# Reading substitutions in an antibody against acylphosphatase

The target was an acylphosphatase from Acidobacteriota, possibly a single domain of the full protein. Its site was largely helical, with adjoining loops, and mixed hydrophobic patches with charged side chains.

Target sequence: MHVSRRYVISGRVQGVGFRYFTQDAAVREDVCGWVRNMADGRVEVEAEGETEAVQRFEIRVRCGPPGARVDGVETTDRGVGVVSDPTPAPRRRNTGFAIR

Starting antibody Fv: VH: QVQLVQSGGEVKKPGASVKVSCKASGYTFTKHLISWVRQAPGQGLEWMGWILPSSGLSNYEQKFQGRVTMTTDTSTGTAYMELRSLTSDDTAVYYCARNSPDLPNDDYDYPMDVWGQGTTVTVSS VL: DIQLTQSPDSLAVSLGERATINCKSSQSLYSYYYKKSDLAWYQQKPGQPPKLLIYWASIRASGVPDRFSGSGSGTDFTLTISSLQAEDVAVYYCQQYYKGPITFGGGTKVDIK

Predicted complex (target, then binder):
Amino acid sequence: MHVSRRYVISGRVQGVGFRYFTQDAAVREDVCGWVRNMADGRVEVEAEGETEAVQRFEIRVRCGPPGARVDGVETTDRGVGVVSDPTPAPRRRNTGFAIR
Amino acid sequence: QVQLVQSGGEVKKPGASVKVSCKASGYTFTKHLISWVRQAPGQGLEWMGWILPSSGLSNYEQKFQGRVTMTTDTSTGTAYMELRSLTSDDTAVYYCARNSPDLPNDDYDYPMDVWGQGTTVTVSS
Amino acid sequence: DIQLTQSPDSLAVSLGERATINCKSSQSLYSYYYKKSDLAWYQQKPGQPPKLLIYWASIRASGVPDRFSGSGSGTDFTLTISSLQAEDVAVYYCQQYYKGPITFGGGTKVDIK
């Protein structure tokens, strides 16, 4: 079963290696998507993969890297079996998990 | 000193359920994953799943999906594992274990650094 | 799922001699972020819970004697006991924490020859 989810993560989550940590978690779990810093200091993640893999990915992200403090995670389901990973590079197809 | 103290052993009939408790002390309970691992007599270690107390989010090994529920009570620092529809194949010692981050210099490394003493569950007719 | 294969299943080693235990993973456990492999070694004596010996393939946990060492990266890992002592009679397990579900090797029983 394939799911897509969006996360908005608050706390001390920028400038602490959070985006690279999130990418590593995604590579481990074969999760596709992207992560970016938001202008308001939060981190936004979109993740797509097998249901259990996305769940394990989410657990890691909620733990966060050293130096981070995760105060809250807003979760939005984007659907089951829906492909929602926009590729930012037109020459590439779904190439995994991007840092934006 | 970090400790995980588990509830006592239990004898159950097939079809019953068991709920094992794991009382944590000596660290910030909500900051660490708790794993449950079992070991049948004379057998190796089998991971059952883990739970993140701060969120209640859990992930279970596929063979236990639908039969296991892991919960926590953050006010007492206690984790629980309930296994339903027991069979004789569920006879084992059940361990809780803390997954890091109290290892030096790393909050999200996930080896199981502290283990409970184990709870023997015997399922017999 | 990541499968871990330990070898041998058992070994007998004379006191003071070297014991070597191997663990092979079905996929790489190497994290490019941490630049470490997510492999742990546990010791389990009869009637006791497992005890963490090694994490990140090669780092000894606090209080673990120097005679225990871990090596390897990626898929091939080794636990070495440089000079076996009587209290080292136990079953040793490798465990990966790179990817869920968490998995263990089948164990290696170490006895005195």
């Amino acid at each position: 079963m394939h799911v897509s989810r969006r996360y908005v993560i608050s706390g001390r989550v920028q400038g602490v290696g959070f985006r690279y940590f999130t990418q590593d978690a995604a590579v481990r779990e074969d999760v596709c998507g992207w992560v970016r810093n938001m202008a308001d200091g939060r981190v936004e993640v979109e993740a797509e993969g097998e249901t259990e893999a996305v769940q394990r990915f989410e657990i890691r992200v909620r733990c966060g890297p050293p130096g981070a403090r995760v105060d809250g995670v807003e979760t939005t389901d984007r659907g089951v079996g829906v492909v929602s990973d926009p590729t930012p590079a037109p020459r590439r197809r779904n190439t995994g998990f991007a840092i934006r | 000193q970090v400790q995980l103290v588990q509830s006592g052993g239990e004898v159950k009939k097939p079809g019953a359920s068991v709920k094992v408790s794991c009382k944590a002390s000596g660290y910030t309970f909500t900051k660490h994953l708790i794993s449950w691992v079992r070991q049948a007599p004379g057998q190796g270690l089998e991971w059952m799943g883990w739970i993140l107390p701060s969120s209640g989010l859990s992930n279970y090994e596929q063979k236990f999906q639908g039969r296991v529920t892991m919960t926590t009570d953050t006010s007492t620092g206690t984790a629980y594992m309930e296994l339903r529809s027991l069979t004789s194949d569920d006879t084992a010692v059940y361990y809780c274990a803390r997954n890091s981050p109290d290892l030096p210099n790393d909050d999200y490394d996930y080896p199981m650094d502290v283990w409970g003493q184990g709870t023997t569950v015997t399922v017999s007719s | 799922d990541i499968q871990l294969t330990q070898s041998p299943d058992s070994l007998a080693v004379s006191l003071g001699e070297r014991a070597t235990i191997n663990c092979k993973s079905s996929q790489s456990l190497y994290s490019y972020y941490y630049k470490k492999s997510d492999l742990a070694w546990y010791q389990q004596k009869p009637g006791q819970p497992p005890k963490l010996l090694i994490y990140w393939a090669s780092i000894r946990a606090s209080g673990v004697p120097d005679r225990f060492s871990g090596s390897g990266s990626g898929t091939d890992f080794t636990l070495t006991i440089s000079s076996l002592q009587a209290e080292d009679v136990a079953v040793y397990y490798c465990q990966q924490y790179y990817k869920g579900p968490i998995t263990f090797g089948g164990g290696t029983k170490v006895d005195i020859k």

All structures and changes in binding described here came from computation, not experiment. Antibody residues carry H: (heavy chain) or L: (light chain), target residues have no prefix, and numbering runs sequentially along each chain. Each candidate was built from, and compared with, the parent: the best design so far.

## 1. L:G100->L

L:G100->L ranked far worse than the parent. This CDR-L3 glycine had hydrogen-bonded through its backbone to E29 and R56, whereas the leucine candidate had no reliable pose. A side chain here probably crowded the target or disfavored a loop shape that glycine allowed.

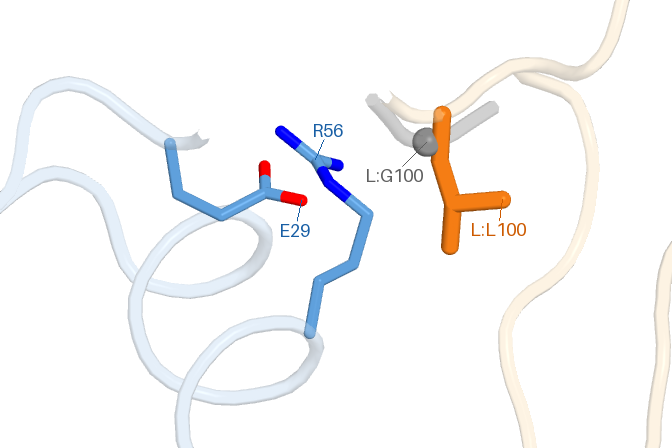
L:G100->L beside E29 and R56, with the old side chain gray, the new one orange and target residues blue. Only one of the repeated predictions is pictured each time, with dashes for its possible hydrogen bonds; the discussion ignores those that don't recur across predictions.

## 2. H:L33->I

H:L33->I left the ranking essentially unchanged and was not kept. Both isomers packed against I59 and C63 from CDR-H1, suggesting that this hydrophobic patch accepted either branching pattern. Elsewhere, H:D109 gained a salt bridge with R60, while H:Y108 lost touch with P66.

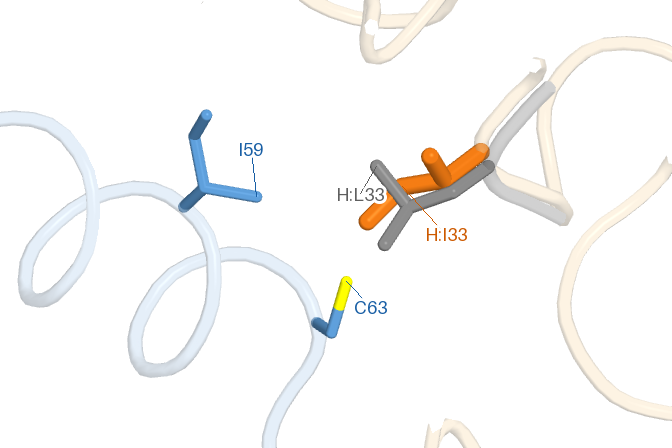
H:L33->I beside I59 and C63.

## 3. H:L57->Q/L:Y33->W/L:Y98->V

The candidate H:L57->Q/L:Y33->W/L:Y98->V underperformed badly in silico. In the parent, H:L57 (CDR-H2) lay against E58, I59 and R62, and L:Y33 (CDR-L1) against Y20, F21 and D24. L:Y98 (CDR-L3) rested on R28 and made backbone hydrogen bonds to R28 and R60. No dependable pose emerged, and the loss could not be assigned to any one substitution.

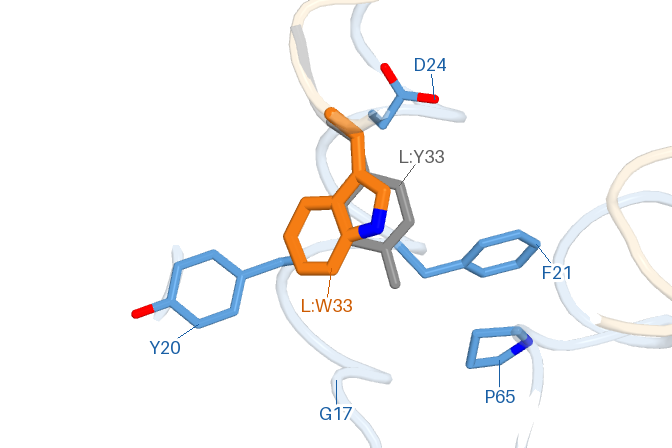
L:Y33->W overlaid on the parent's pose, near Y20, F21 and D24.

## 4. L:Y98->D

On its own, L:Y98->D ranked far below the parent. Aspartate might seem a natural partner for R28 and R60, yet the complex could no longer be modelled with confidence. The tyrosine ring's packing on R28 probably helped position the backbone for hydrogen bonding, a role a short, charged side chain would fill poorly.

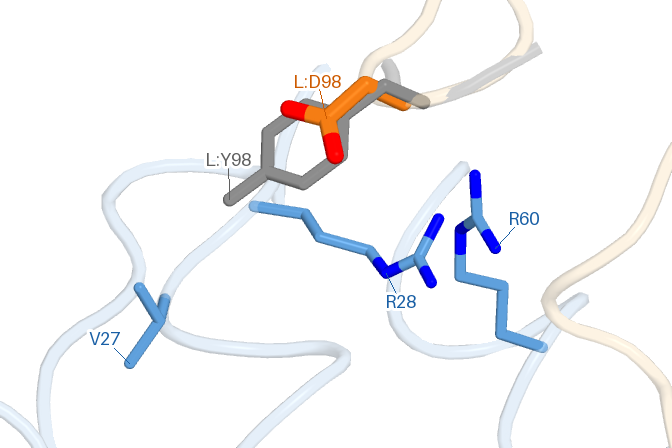
L:Y98->D overlaid on the parent's pose, near V27, R28 and R60.

## 5. H:D102->Y

H:D102->Y outperformed the parent in silico and replaced it. Neither residue made steady target contact from this CDR-H3 position. Elsewhere, H:Y110 stopped packing on R60, and L:G100 lost its bond to R56. The contacts therefore did not explain the gain, though an effect on loop shape or charge was possible.

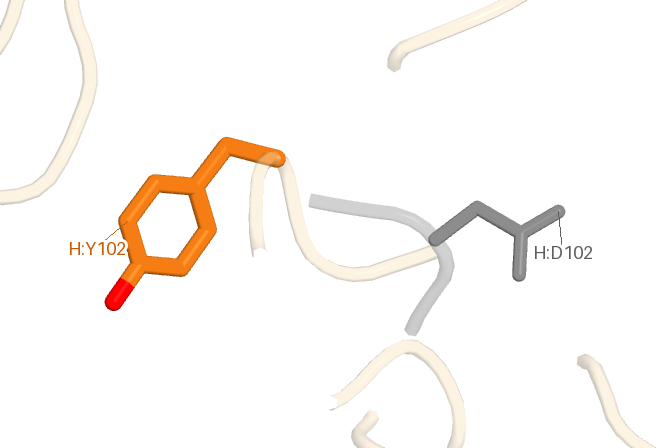
H:D102->Y with the old binder overlaid on the new pose and no target residue close enough to draw.

## 6. L:Y34->V/L:Y98->D/L:G100->Y

A steep drop in rank followed L:Y34->V/L:Y98->D/L:G100->Y. L:Y34 in CDR-L1 had packed on P66, while L:Y98 and L:G100 had bonded through their backbones to R28, R60 and E29. The candidate's placement was uncertain. Its CDR-L3 changes echoed candidates 1 and 4, so the result said little about the valine.

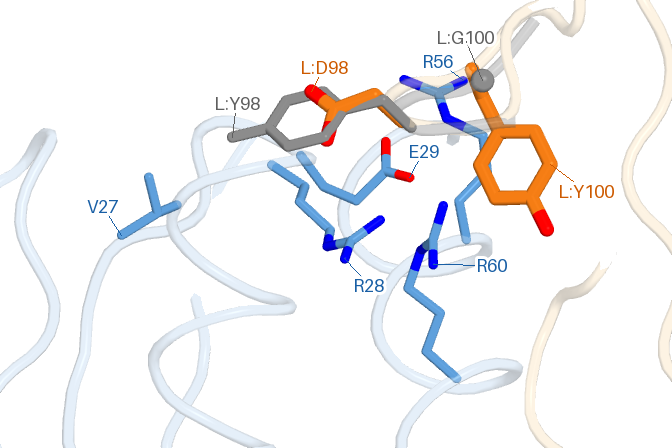
L:Y98->D and L:G100->Y overlaid on the parent's pose, near R28, E29, R56 and R60.

## 7. H:L33->F/H:L57->A/L:Y32->L

H:L33->F/H:L57->A/L:Y32->L also ranked much worse, and yielded no trustworthy pose. H:L33 had packed on I59, H:L57 had covered E58, I59 and R62, and L:Y32 in CDR-L1 had only grazed D24. Crowding by phenylalanine and a gap left by alanine were both plausible causes, but neither was tested alone.

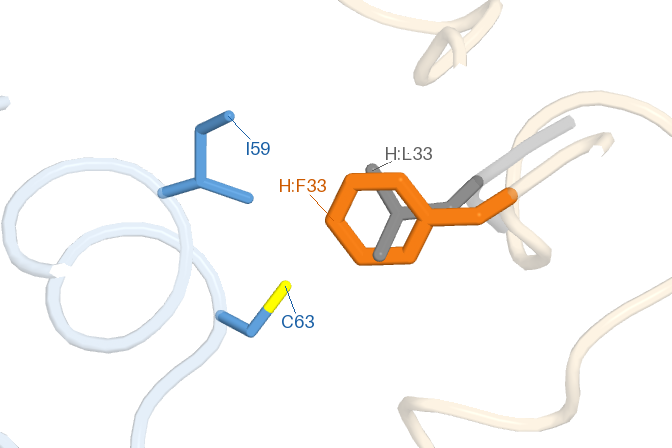
H:L33->F beside I59 and C63.

## 8. L:Y32->R/L:Y33->F/L:Y34->F

With L:Y32->R/L:Y33->F/L:Y34->F, the candidate ranked better and became the parent. L:R32 merely brushed D24, as the tyrosine had. L:F33 retained the packing on Y20, F21 and D24, while L:F34 kept P66 and also reached F21. H:Y110 regained contact with R60. Rings without hydroxyls may have suited this largely nonpolar patch, although no single substitution could be credited.

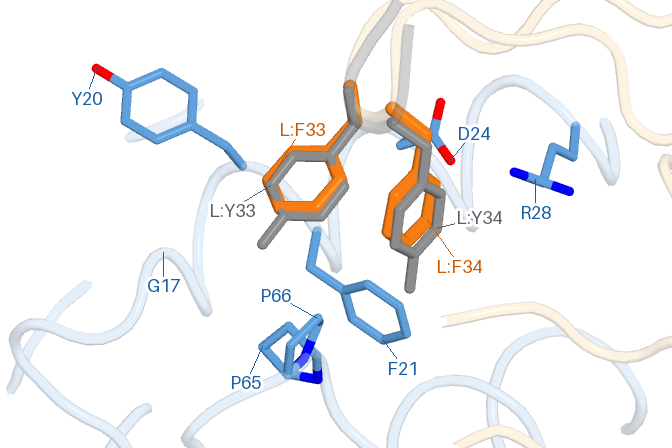
L:Y33->F and L:Y34->F near Y20, F21, D24 and P66.

## 9. L:Y97->L

In silico, L:Y97->L outperformed the parent and was carried forward. The backbone at this CDR-L3 position had bonded to R60 and now bonded to R28 as well, perhaps because the smaller side chain let the loop settle differently. H:L52 added packing on C63. The gain came despite H:N59 losing hydrogen bonds to E52 and Q55, and H:Y110 leaving R60.

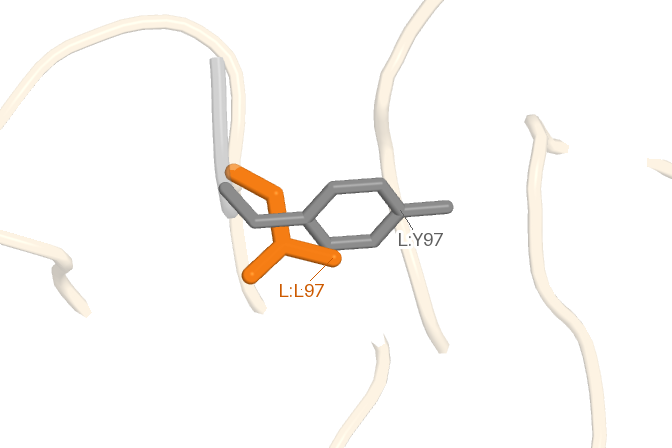
L:Y97->L, with no target residue close enough to draw.

## 10. H:L52->V

H:L52->V ranked worse than the parent. Leucine had packed on R62 and C63 from CDR-H2, whereas valine touched I59 instead, apparently too short to reach the original partners. H:S55 also lost its packing on R62, and a restored hydrogen bond from H:N59 to E52 did not compensate.

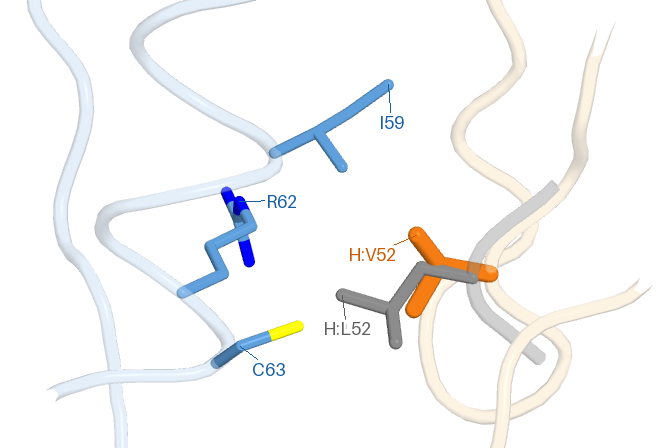
H:L52->V beside I59, R62 and C63.

## 11. H:S58->T

The ranking held roughly steady with H:S58->T, so the parent stayed. Serine and threonine both sat at the fringe of I59, where an extra methyl group in CDR-H2 presumably had little to do. L:Y98 lost its backbone bond to R28 without evident cost.

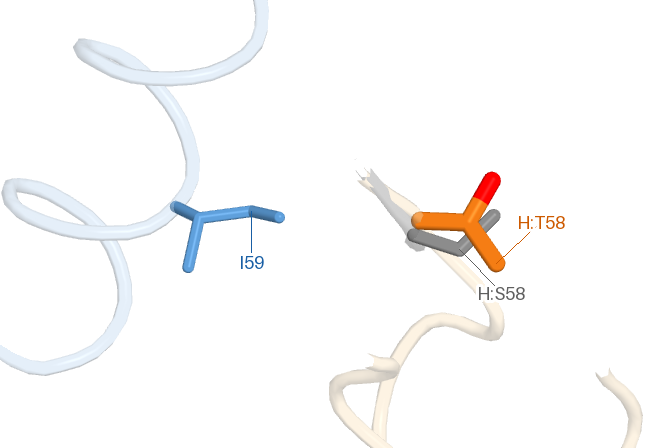
H:S58->T beside I59.

## 12. L:P101->R

L:P101->R ranked about level with the parent and was set aside. The CDR-L3 proline had scarcely met R56. Arginine formed a salt bridge with E52 but brought its positive charge close to R56, so attraction and repulsion may have cancelled. L:K99 gained a hydrogen bond to the R28 backbone, while L:G100 lost its bond to R56, which had reappeared in the parent.

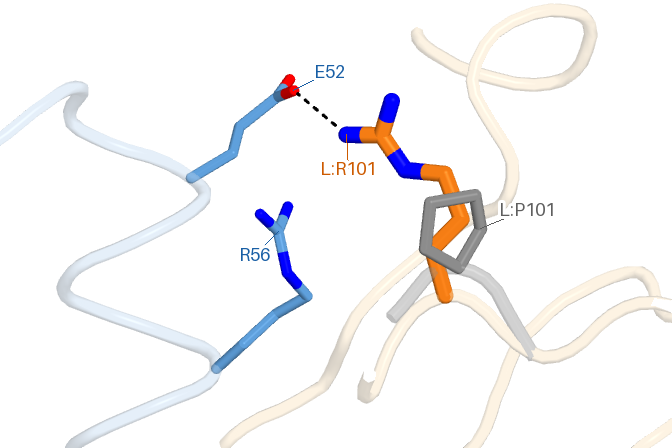
L:P101->R beside E52 and R56.

## 13. H:Y108->I/L:R32->G/L:P101->A

H:Y108->I/L:R32->G/L:P101->A made no appreciable difference in silico and was not adopted. In CDR-H3, H:Y108 had packed on F21, G64, P65 and P66 and hydrogen-bonded to the G64 backbone. Isoleucine kept only the proline contacts, which may have been the useful part, though the other substitutions could have masked a cost. Both light-chain positions remained peripheral, near D24 and R56. L:K99 traded packing on R28 for a bond to its backbone, and L:G100 lost its bond to R56.

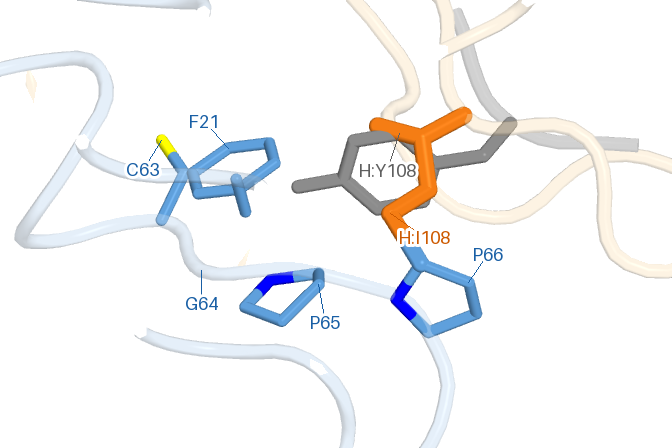
H:Y108->I near F21, G64, P65 and P66.

## 14. H:L52->F

H:L52->F underperformed in silico. Phenylalanine packed on R62 and C63 just as leucine had, so the contacts alone did not account for the decline. Together with the valine result, it suggested a space best fitted by leucine's intermediate size and shape.

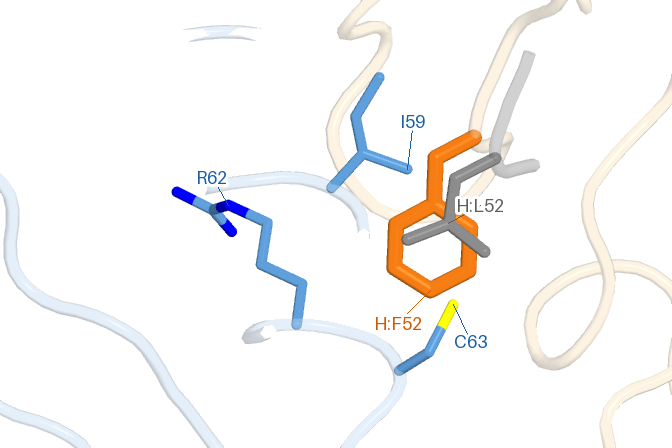
H:L52->F beside I59, R62 and C63.

## 15. L:S31->K

The L:S31->K candidate ranked far worse. This CDR-L1 serine had hydrogen-bonded to D24, and with lysine no convincing pose was found. Although lysine could in principle pair with D24, it was probably too long for the space and too close to the positive charge of R28.

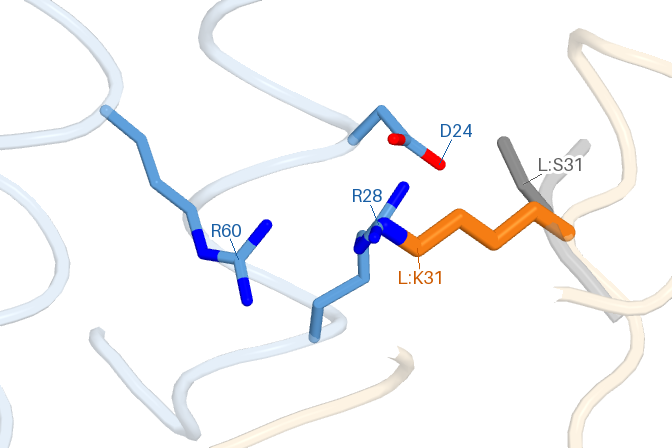
L:S31->K overlaid on the parent's pose, near D24, R28 and R60.

## The resulting design

Candidate 9 was the best overall, combining H:D102->Y with L:Y32->R/L:Y33->F/L:Y34->F/L:Y97->L. It ranked far better than the starting antibody, and its interface was predicted with confidence.

Final sequence: VH: QVQLVQSGGEVKKPGASVKVSCKASGYTFTKHLISWVRQAPGQGLEWMGWILPSSGLSNYEQKFQGRVTMTTDTSTGTAYMELRSLTSDDTAVYYCARNSPYLPNDDYDYPMDVWGQGTTVTVSS VL: DIQLTQSPDSLAVSLGERATINCKSSQSLYSRFFKKSDLAWYQQKPGQPPKLLIYWASIRASGVPDRFSGSGSGTDFTLTISSLQAEDVAVYYCQQLYKGPITFGGGTKVDIK

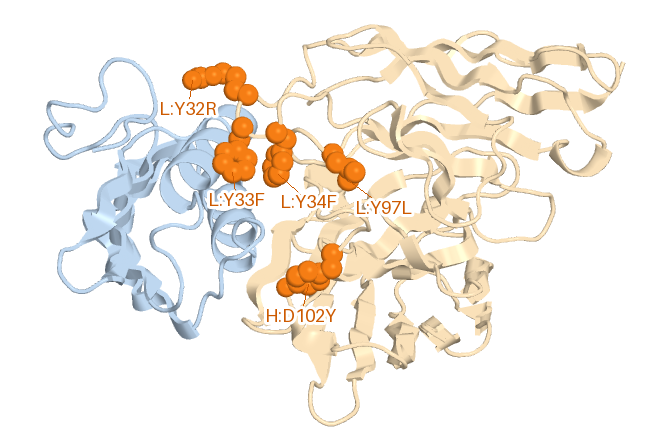
The final complex, with the target pale blue, the binder pale orange and side chains that differ from the start as orange spheres.

## What the predictions favored

The predictions favored a CDR-L3 whose backbone could reach R28, E29, R56 and R60, with leucine at L:97, tyrosine at L:98 and glycine at L:100. In CDR-L1, they favored a small hydrogen-bonding residue at L:31 facing D24, and phenylalanines at L:33 and L:34 over Y20, F21 and P66. L:D38 supplied a salt bridge to R28, though it was never varied.

On the heavy chain, medium-sized aliphatic side chains suited the surface around I59, R62 and C63: leucine or isoleucine at H:33, leucine at H:52 and, less directly tested, leucine at H:57. H:Y108 covered the G64 to P66 loop, where isoleucine also seemed tolerable. Tyrosine was preferred to aspartate at H:102 despite making no steady contact.

The models argued against bulk at L:100, against a smaller or larger residue at H:52, and against adding charges simply because an opposite charge lay nearby. Such charges gave no predicted benefit at L:101 and sharply weakened predicted binding at L:31 and L:98.